Scientist: Our target is a YceI family protein from Bacteroidota, and the binder is a 124-residue nanobody.

The target sequence is: MSAVCNFTIPFGGNADEVFTKAKNVVESQGGIFTGDAHSGNFTIEVFGNKIAGDYTMTGNDLTINITDKPFFVPCATIESMLKSKLA

The starting nanobody is: EVQLVESGGGLVKPGGSLRLSCAASGFTFDSYTMAWFRQAPGKEREFVSAIGFLGLTQYADSVKGRFTISRDNAKNSLYLQMNSLRAEDTAVYYCAAIQGNSSRYREASSYDYWGQGTLVTVSS

Predicted structure:
């Protein structure tokens, strides 16, 4: 298991709703989101800074592995933002 | 309704500092790219700085190293700390917002929402 960040976010509702929200977050930032309600990956480029990762959904847990990010962006910042968006 | 309200402008001597604020309401602040633009008399509105997704930032070359953009998503507020001010920084400063992340973030025409502006005068 090799990631810059790894965290698990519990969610309410069903995985399809979480998938749709996650896809919307990524695409609203001009990013590329590939996958479904079980697993996938994403890439966002903001002002030339790459953020990339993959995810899996098991039960009511979304596990995210960030594979690329700017060094000055803390993992906690990414996790907090996702929790806010996926609520 | 969307509102952007700038404050903090004023008169300052060359070499001085000033901090601008922009209070935002009516949209999901943290999903927008926020920017500062400025317009001097007789000139076109020009890009100053932008702050986007996850706090990533960009600056015009003319202000890089002197100005610092920041945002506080909990307070729906955008800031511009301006240091080492020069006469050529004199302008009306505008807060602007565009949804998401756009490669055209330096173009004023790409922004959906604008504040009324706050005047910054740098003079002896």
């Amino acid at each position: 298991m090799s990631a810059v960040c790894n965290f698990t976010i519990p969610f309410g509702g069903n995985a399809d709703e979480v998938f749709t929200k996650a896809k919307n977050v990524v695409e609203s930032q001009g990013g590329i989101f590939t996958g479904d309600a079980h697993s996938g990956n994403f890439t966002i480029e903001v002002f030339g800074n790459k953020i990339a990762g993959d995810y899996t959904m098991t039960g009511n847990d979304l596990t995210i592995n960030i594979t690329d990010k700017p060094f000055f962006v803390p993992c906690a910042t990414i996790e907090s933002m996702l929790k806010s968006k996926l609520a | 309704e969307v509102q952007l309200v700038e404050s903090g402008g004023g008169l300052v001597k060359p070499g001085g500092s000033l901090r601008l604020s922009c209070a935002a309401s009516g949209f999901t602040f943290d999903s927008y790219t926020m920017a500062w633009f400025r317009q001097a008399p007789g000139k076109e509105r020009e890009f100053v700085s932008a702050i986007g997704f996850l706090g990533l930032t960009q600056y015009a070359d003319s202000v890089k190293g002197r100005f610092t953009i920041s945002r506080d998503n909990a307070k729906n507020s955008l800031y511009l700390q301006m240091n080492s001010l020069r006469a050529e920084d004199t302008a009306v400063y505008y807060c602007a917002a565009i949804q998401g992340n756009s490669s055209r973030y330096r173009e004023a025409s790409s922004y959906d929402y604008w504040g009324q502006g706050t005047l910054v005068t740098v003079s002896s």

What does the site look like?

Colleague: It combines the target's helix residues Gln29, Met81 and Lys85, strand residues Ile44, Val46 and Ile51, and loop residues Phe47 and Phe72, among others, so much of it is hydrophobic. The nanobody's CDR2 lies across the hydrophobic part, with CDR1 and CDR3 also reaching polar residues. Numbering is sequential along each chain, with no antibody scheme. However believable they seem, all these structures and binding effects are computed, not measured.

Scientist: We compare each step with the best design so far, the template. What does F53N in CDR2 do?

Colleague: The predicted effect is strongly negative. The binder's Phe53 rests against the target's Gln29, Ile44, Val46 and Met81, whereas the asparagine variant has no reliably modelled pose. A small polar amide probably cannot cover this largely greasy patch.

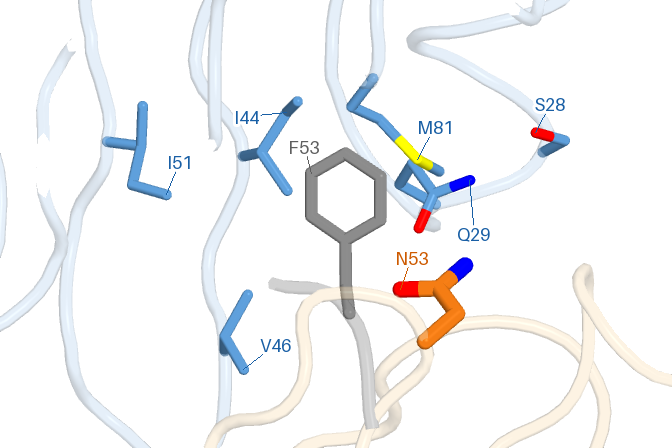
F53N, with the old side chain gray, the new one orange, and target residues including Gln29, Ile44, Val46 and Met81 blue. In every panel, a dashed line is a polar contact in that particular model; a bond that most other predictions lack is treated as absent in the text.

Scientist: And Q58F, further along CDR2?

Colleague: That is computed to be highly unfavorable. Gln58 lies against the target's Phe47 and hydrogen-bonds to its backbone. Phenylalanine's side chain cannot make that bond, which may matter, although the variant's placement is too uncertain to tell.

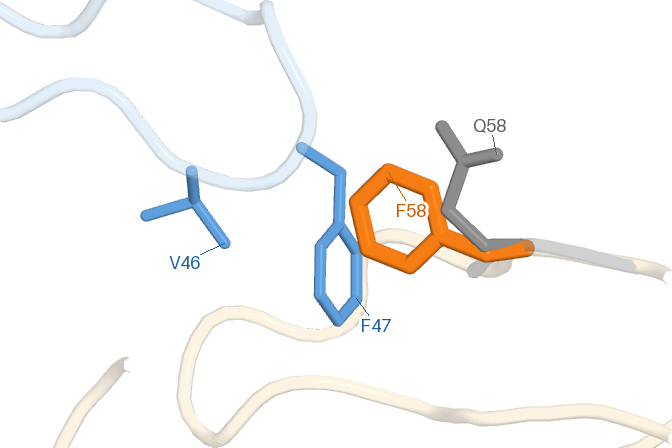
Q58F, laid onto the earlier design's pose, beside target Val46 and Phe47.

Scientist: What about G52M in the same loop?

Colleague: It is a far poorer predicted binder. Gly52 only grazes the target's Phe47, and with methionine no dependable complex emerges. There may be no room for a long side chain here.

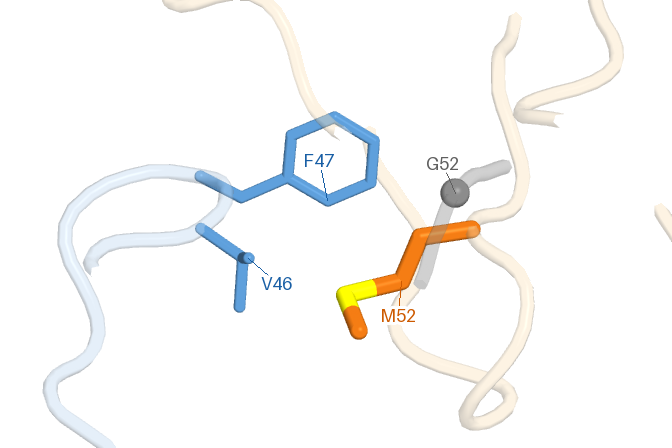
G52M with target Val46 and Phe47.

Scientist: How does T57A, also in CDR2, fare?

Colleague: It is predicted to bind more weakly. Thr57 makes only glancing contact with the target's Phe47, yet the alanine variant cannot be placed with confidence. So slight a contact does not explain the loss.

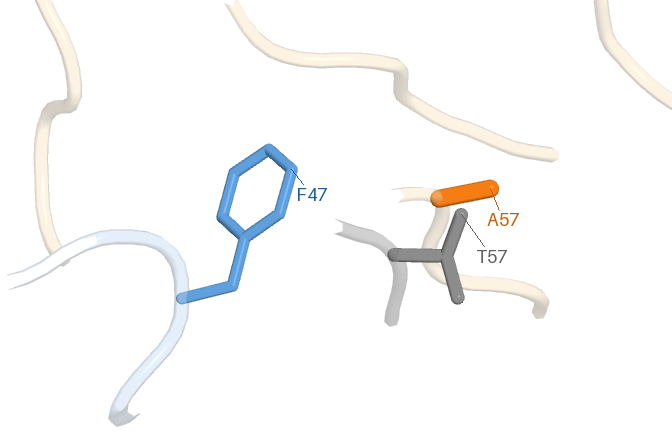
T57A beside target Phe47.

Scientist: And its neighbor, with L56I?

Colleague: The predicted effect is strongly positive, and this becomes the template. Leu56 contacts the target's Val46, Phe47, Asn49 and Phe72; Ile56 trades Phe47 for Val73 and keeps the rest. The side chains are equal in size, so branching closer to the backbone probably fits this hydrophobic surface better.

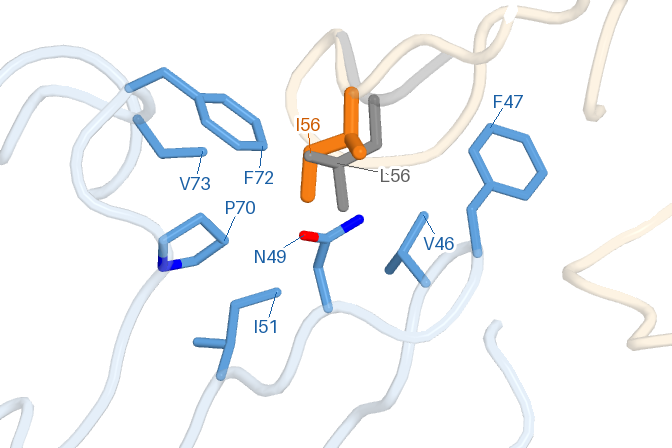
L56I among target residues including Val46, Phe47, Asn49, Phe72 and Val73.

Scientist: With Ile56 in place, what does G52L do?

Colleague: It is predicted to bind much more weakly. Glycine's faint contact with the target's Phe47 gives way to an unresolved pose. As with methionine, I infer a lack of space, or a backbone shape that needs glycine.

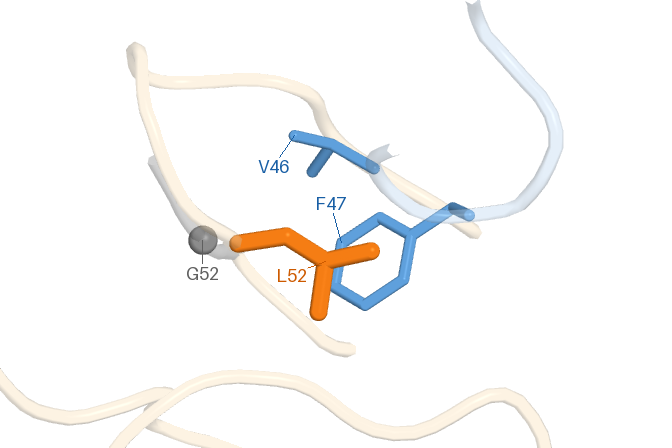
G52L, superimposed on the earlier design's pose, with target Val46 and Phe47.

Scientist: What happens with Y105K in CDR3?

Colleague: The change is computed to be unfavorable. Both Tyr105 and Lys105 lean on the target's Phe47, but a flexible chain is likely a poorer partner for that ring than another aromatic ring is.

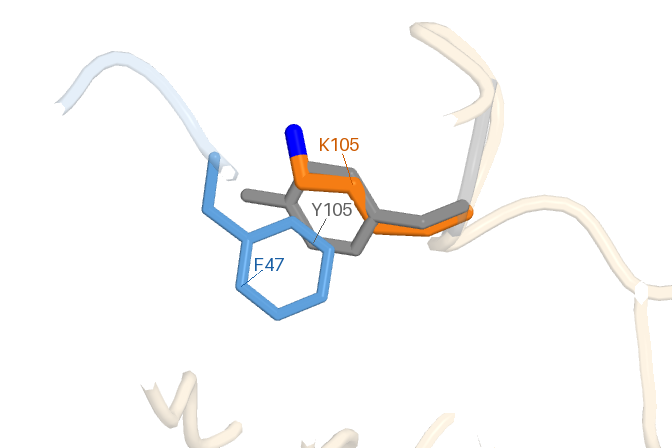
Y105K next to target Phe47.

Scientist: Back in CDR2, how about F53S?

Colleague: That gives a much poorer predicted binder. In this template, Phe53 reaches the target's Val25 as well as Gln29, Ile44, Val46 and Met81. Serine yields no trustworthy pose, presumably because it is too small and polar to replace the ring.

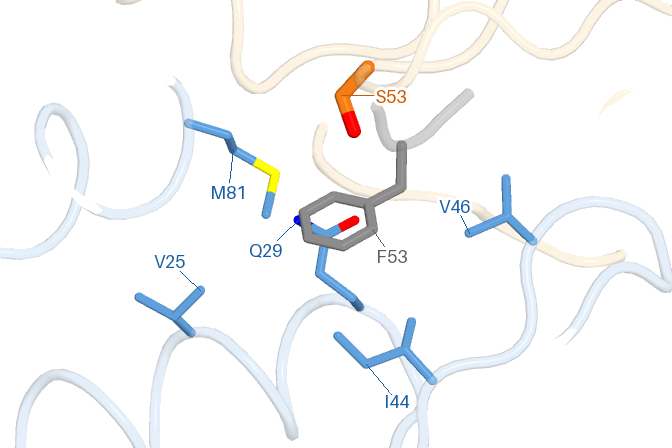
F53S with target Val25, Gln29, Ile44, Val46 and Met81.

Scientist: What does Y105L give?

Colleague: A large negative predicted effect. Tyrosine sits against the target's Phe47, while the leucine variant has no convincing placement. Hydrophobicity alone seems insufficient here.

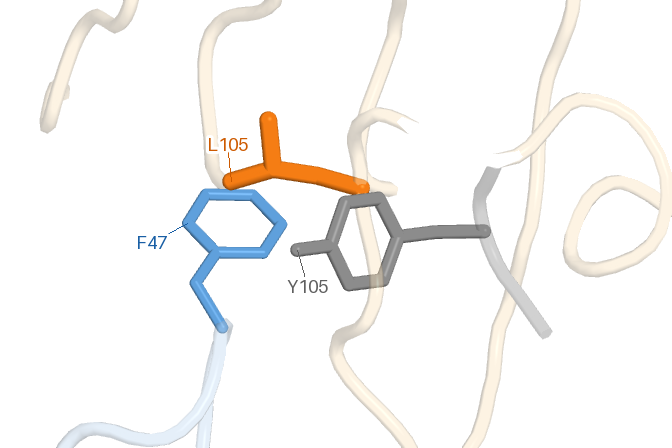
Y105L beside target Phe47.

Scientist: And Y105R?

Colleague: It is computed to be very unfavorable, with no reliable pose to replace tyrosine's contact with the target's Phe47. The changes here together suggest a preference for an aromatic ring, though the contacts do not say why lysine costs less than arginine.

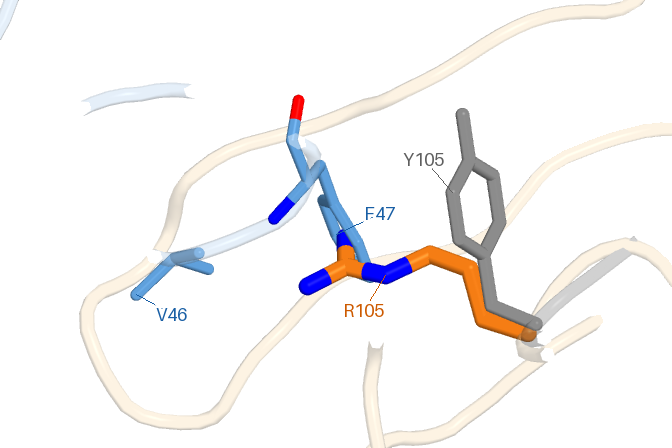
Y105R, laid onto the earlier design's pose, with target Val46 and Phe47.

Scientist: What about G100A, elsewhere in CDR3?

Colleague: It is predicted to bind more tightly and joins L56I in the template. Gly100 skims the target's Ser28 and Gln29, whereas Ala100 settles against Gln29. The binder's Asp30 gains a backbone hydrogen bond to that glutamine, while its Asn101 loses hydrogen bonding to it and meets the target's Gly30. The binder's Ile56 also lets go of target Asn49. The added methyl may fill a small gap or steady the loop.

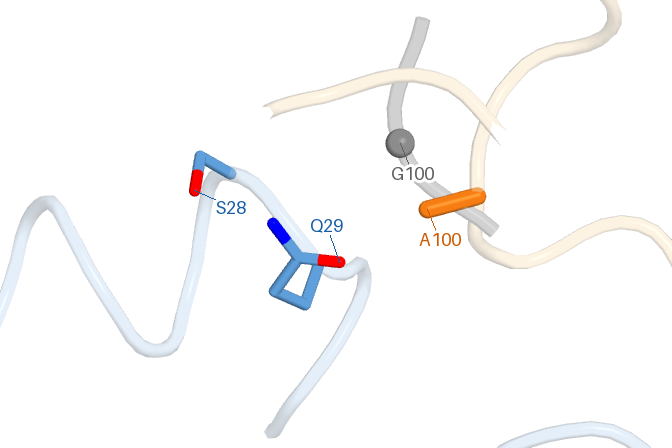
G100A with target Ser28 and Gln29.

Scientist: Next door, what does Q99R do?

Colleague: The predicted effect is about neutral, so the template stays. Gln99 has no lasting contact with the target, and Arg99 merely brushes its Ser28, while the binder's Phe53 loses target Val25. The position appears peripheral.

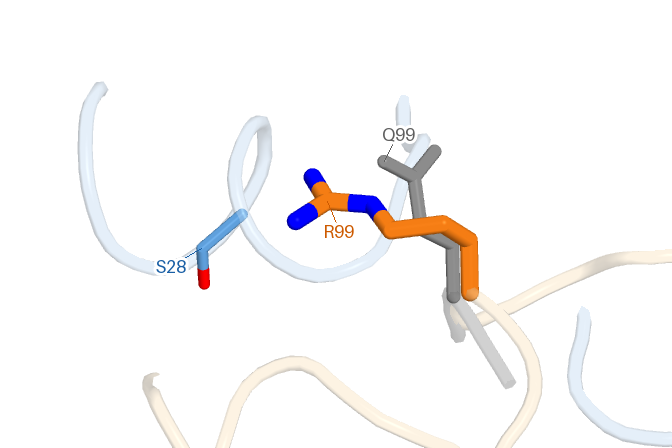
Q99R near target Ser28.

Scientist: How does F53Y compare with the template?

Colleague: It is a far poorer predicted binder. Tyr53 keeps the target's Met81 and picks up Lys85, but loses Val25, Gln29, Ile44 and Val46. The binder's Asn101 also leaves target Gly30. Burying a hydroxyl without a partner is costly, which may drive the ring off its patch.

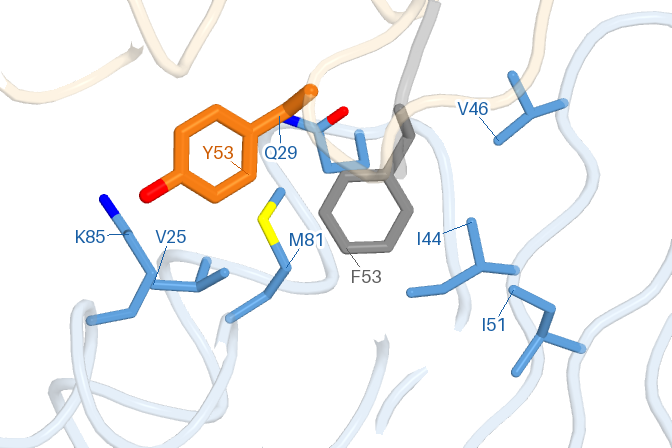
F53Y among target residues including Val25, Ile44, Val46, Met81 and Lys85.

Scientist: And I56Y?

Colleague: That is computed to be strongly unfavorable. Ile56 nestles against the target's Val46, Phe72 and Val73, but the tyrosine variant finds no well-defined position. Its ring is plausibly too bulky for the space.

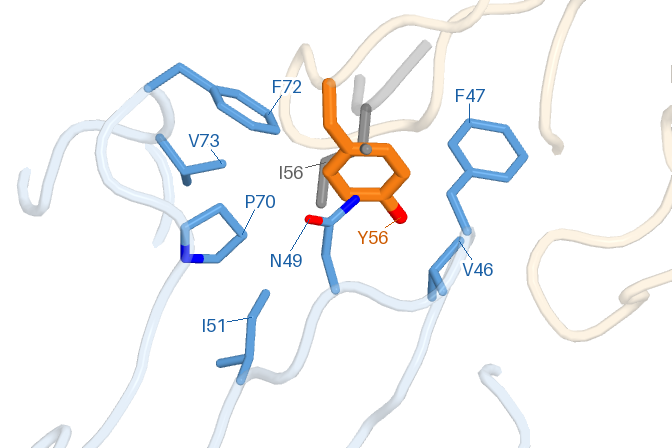
I56Y with target residues including Val46, Phe72 and Val73.

Scientist: What about I56M?

Colleague: It is predicted to bind far more weakly. Met56 holds the target's Val46 and reaches Asn49, but gives up Phe72 and Val73. Elsewhere, the binder's Ser31 gains a hydrogen bond to target Lys85 and its Asn101 meets target Gln29, while its Asp30 loses the bond to Gln29 and its Phe53 loses target Val25. Taken with leucine and tyrosine, this suggests that isoleucine's particular shape matters.

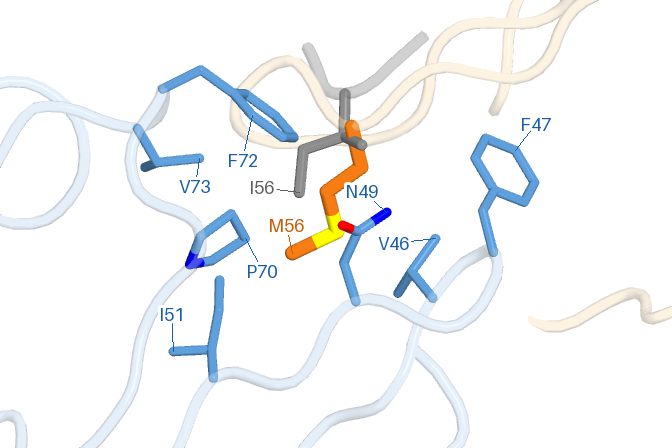
I56M with target residues including Val46, Asn49, Phe72 and Val73.

Scientist: How does T57W turn out?

Colleague: The predicted effect is negative. Threonine and tryptophan both just skirt the target's Phe47, so the contacts offer no explanation. Since alanine also falls short, threonine might help support the shape of CDR2.

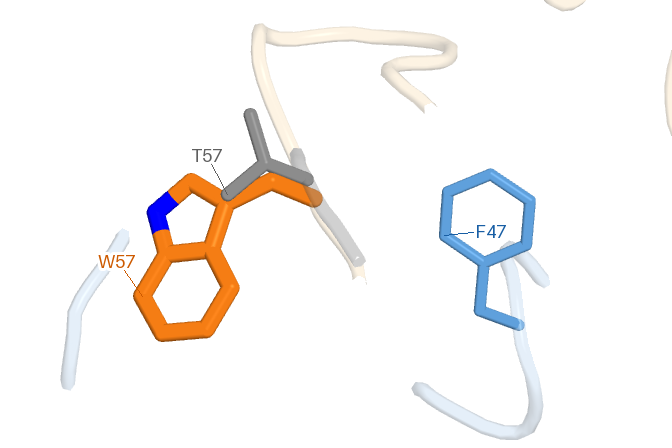
T57W beside target Phe47.

Scientist: What does the step F53L show?

Colleague: A poorer predicted binder. Leu53 retains the target's Gln29, Ile44, Val46 and Met81 but misses Val25. The binder's Leu54 gains target Thr77, while its Asp30 loses the hydrogen bond to target Gln29 and its Ala100 no longer rests there. Leucine costs less than asparagine, serine or tyrosine, probably because it is wholly nonpolar, yet it seems to fill the patch less well than phenylalanine.

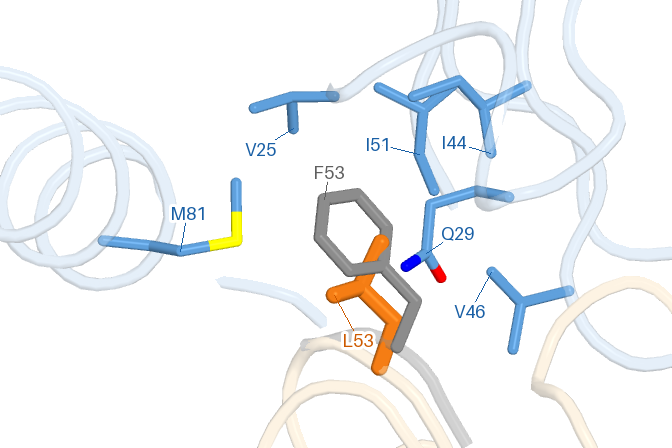
F53L among target residues including Val25, Gln29, Ile44, Val46 and Met81.

Scientist: In CDR1, what about S31D?

Colleague: Predicted binding is essentially unchanged, and the template keeps serine. Ser31 lightly touches the target's Ser28 and Gln29; Asp31 hydrogen-bonds to that Ser28, while the binder's Phe53 loses target Val25. A new hydrogen bond need not help, perhaps because it replaces one with water.

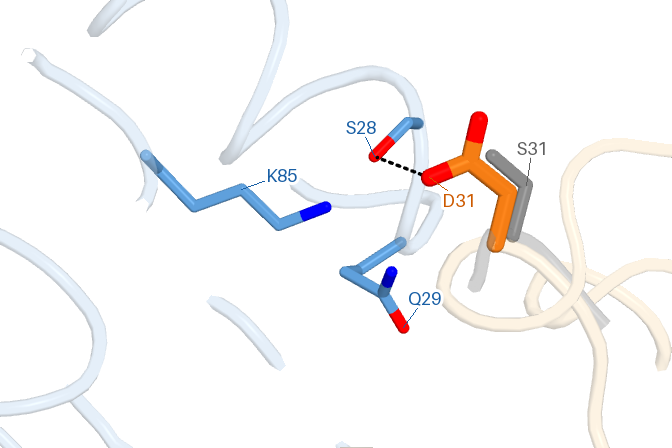
S31D with target Ser28, Gln29 and Lys85.

Scientist: And N101G in CDR3?

Colleague: The change is computed to be favorable and enters the template. Asn101 lies against the target's Gly30, whereas Gly101 only grazes its Gln29 and Glu45. The contacts do not account for the gain; glycine may relieve crowding or backbone strain.

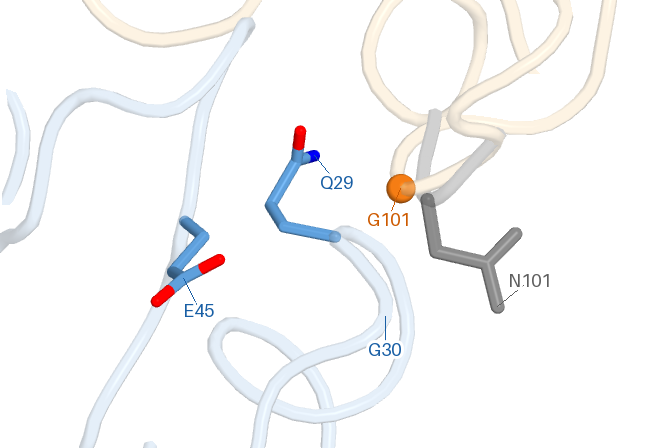
N101G with target Gln29, Gly30 and Glu45.

Scientist: Which design ranks best overall?

Colleague: The one carrying L56I/G100A/N101G, a far better predicted binder than the start, with a confidently modelled interface.

Its sequence is: EVQLVESGGGLVKPGGSLRLSCAASGFTFDSYTMAWFRQAPGKEREFVSAIGFLGITQYADSVKGRFTISRDNAKNSLYLQMNSLRAEDTAVYYCAAIQAGSSRYREASSYDYWGQGTLVTVSS

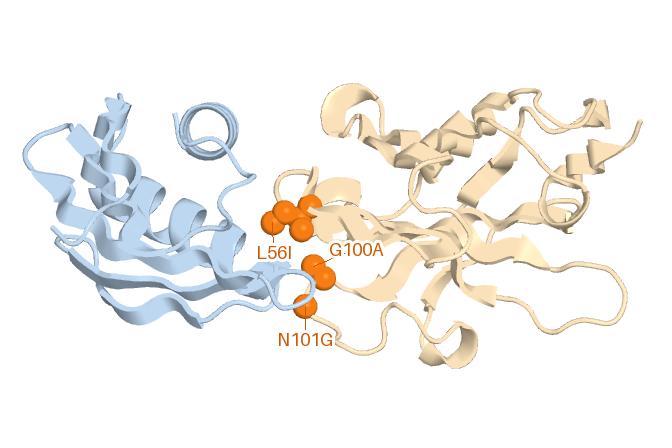
The whole final complex, with the target pale blue, the binder pale orange and the side chains that differ from the start as orange spheres.

Scientist: So what does this target want from a binder?

Colleague: The predictions favor a closely fitted hydrophobic CDR2. That means phenylalanine at 53 against the target's Val25, Gln29, Ile44, Val46 and Met81, and isoleucine at 56 against its Val46, Phe72 and Val73. The binder's Leu54, not varied here, covers target Ile51, Val73, Ile78 and Met81.

The target's Phe47 is surrounded by the binder's Thr33, Ala50, Gln58 and Tyr105, with glutamine at 58 and aromatic tyrosine at 105 preferred over the alternatives tried. Near the target's Gln29, the predictions favor small residues, alanine at 100 and glycine at 101. The binder's Asp30, also unvaried, adds a backbone hydrogen bond to that glutamine and a salt bridge to target Lys85.

They argue against polar or smaller side chains at binder position 53, even an added hydroxyl, against long or aromatic ones at 56, against bulk at Gly52, and against replacing Thr57. The charged residues tried at 31 and 99 are tolerated but bring no predicted gain.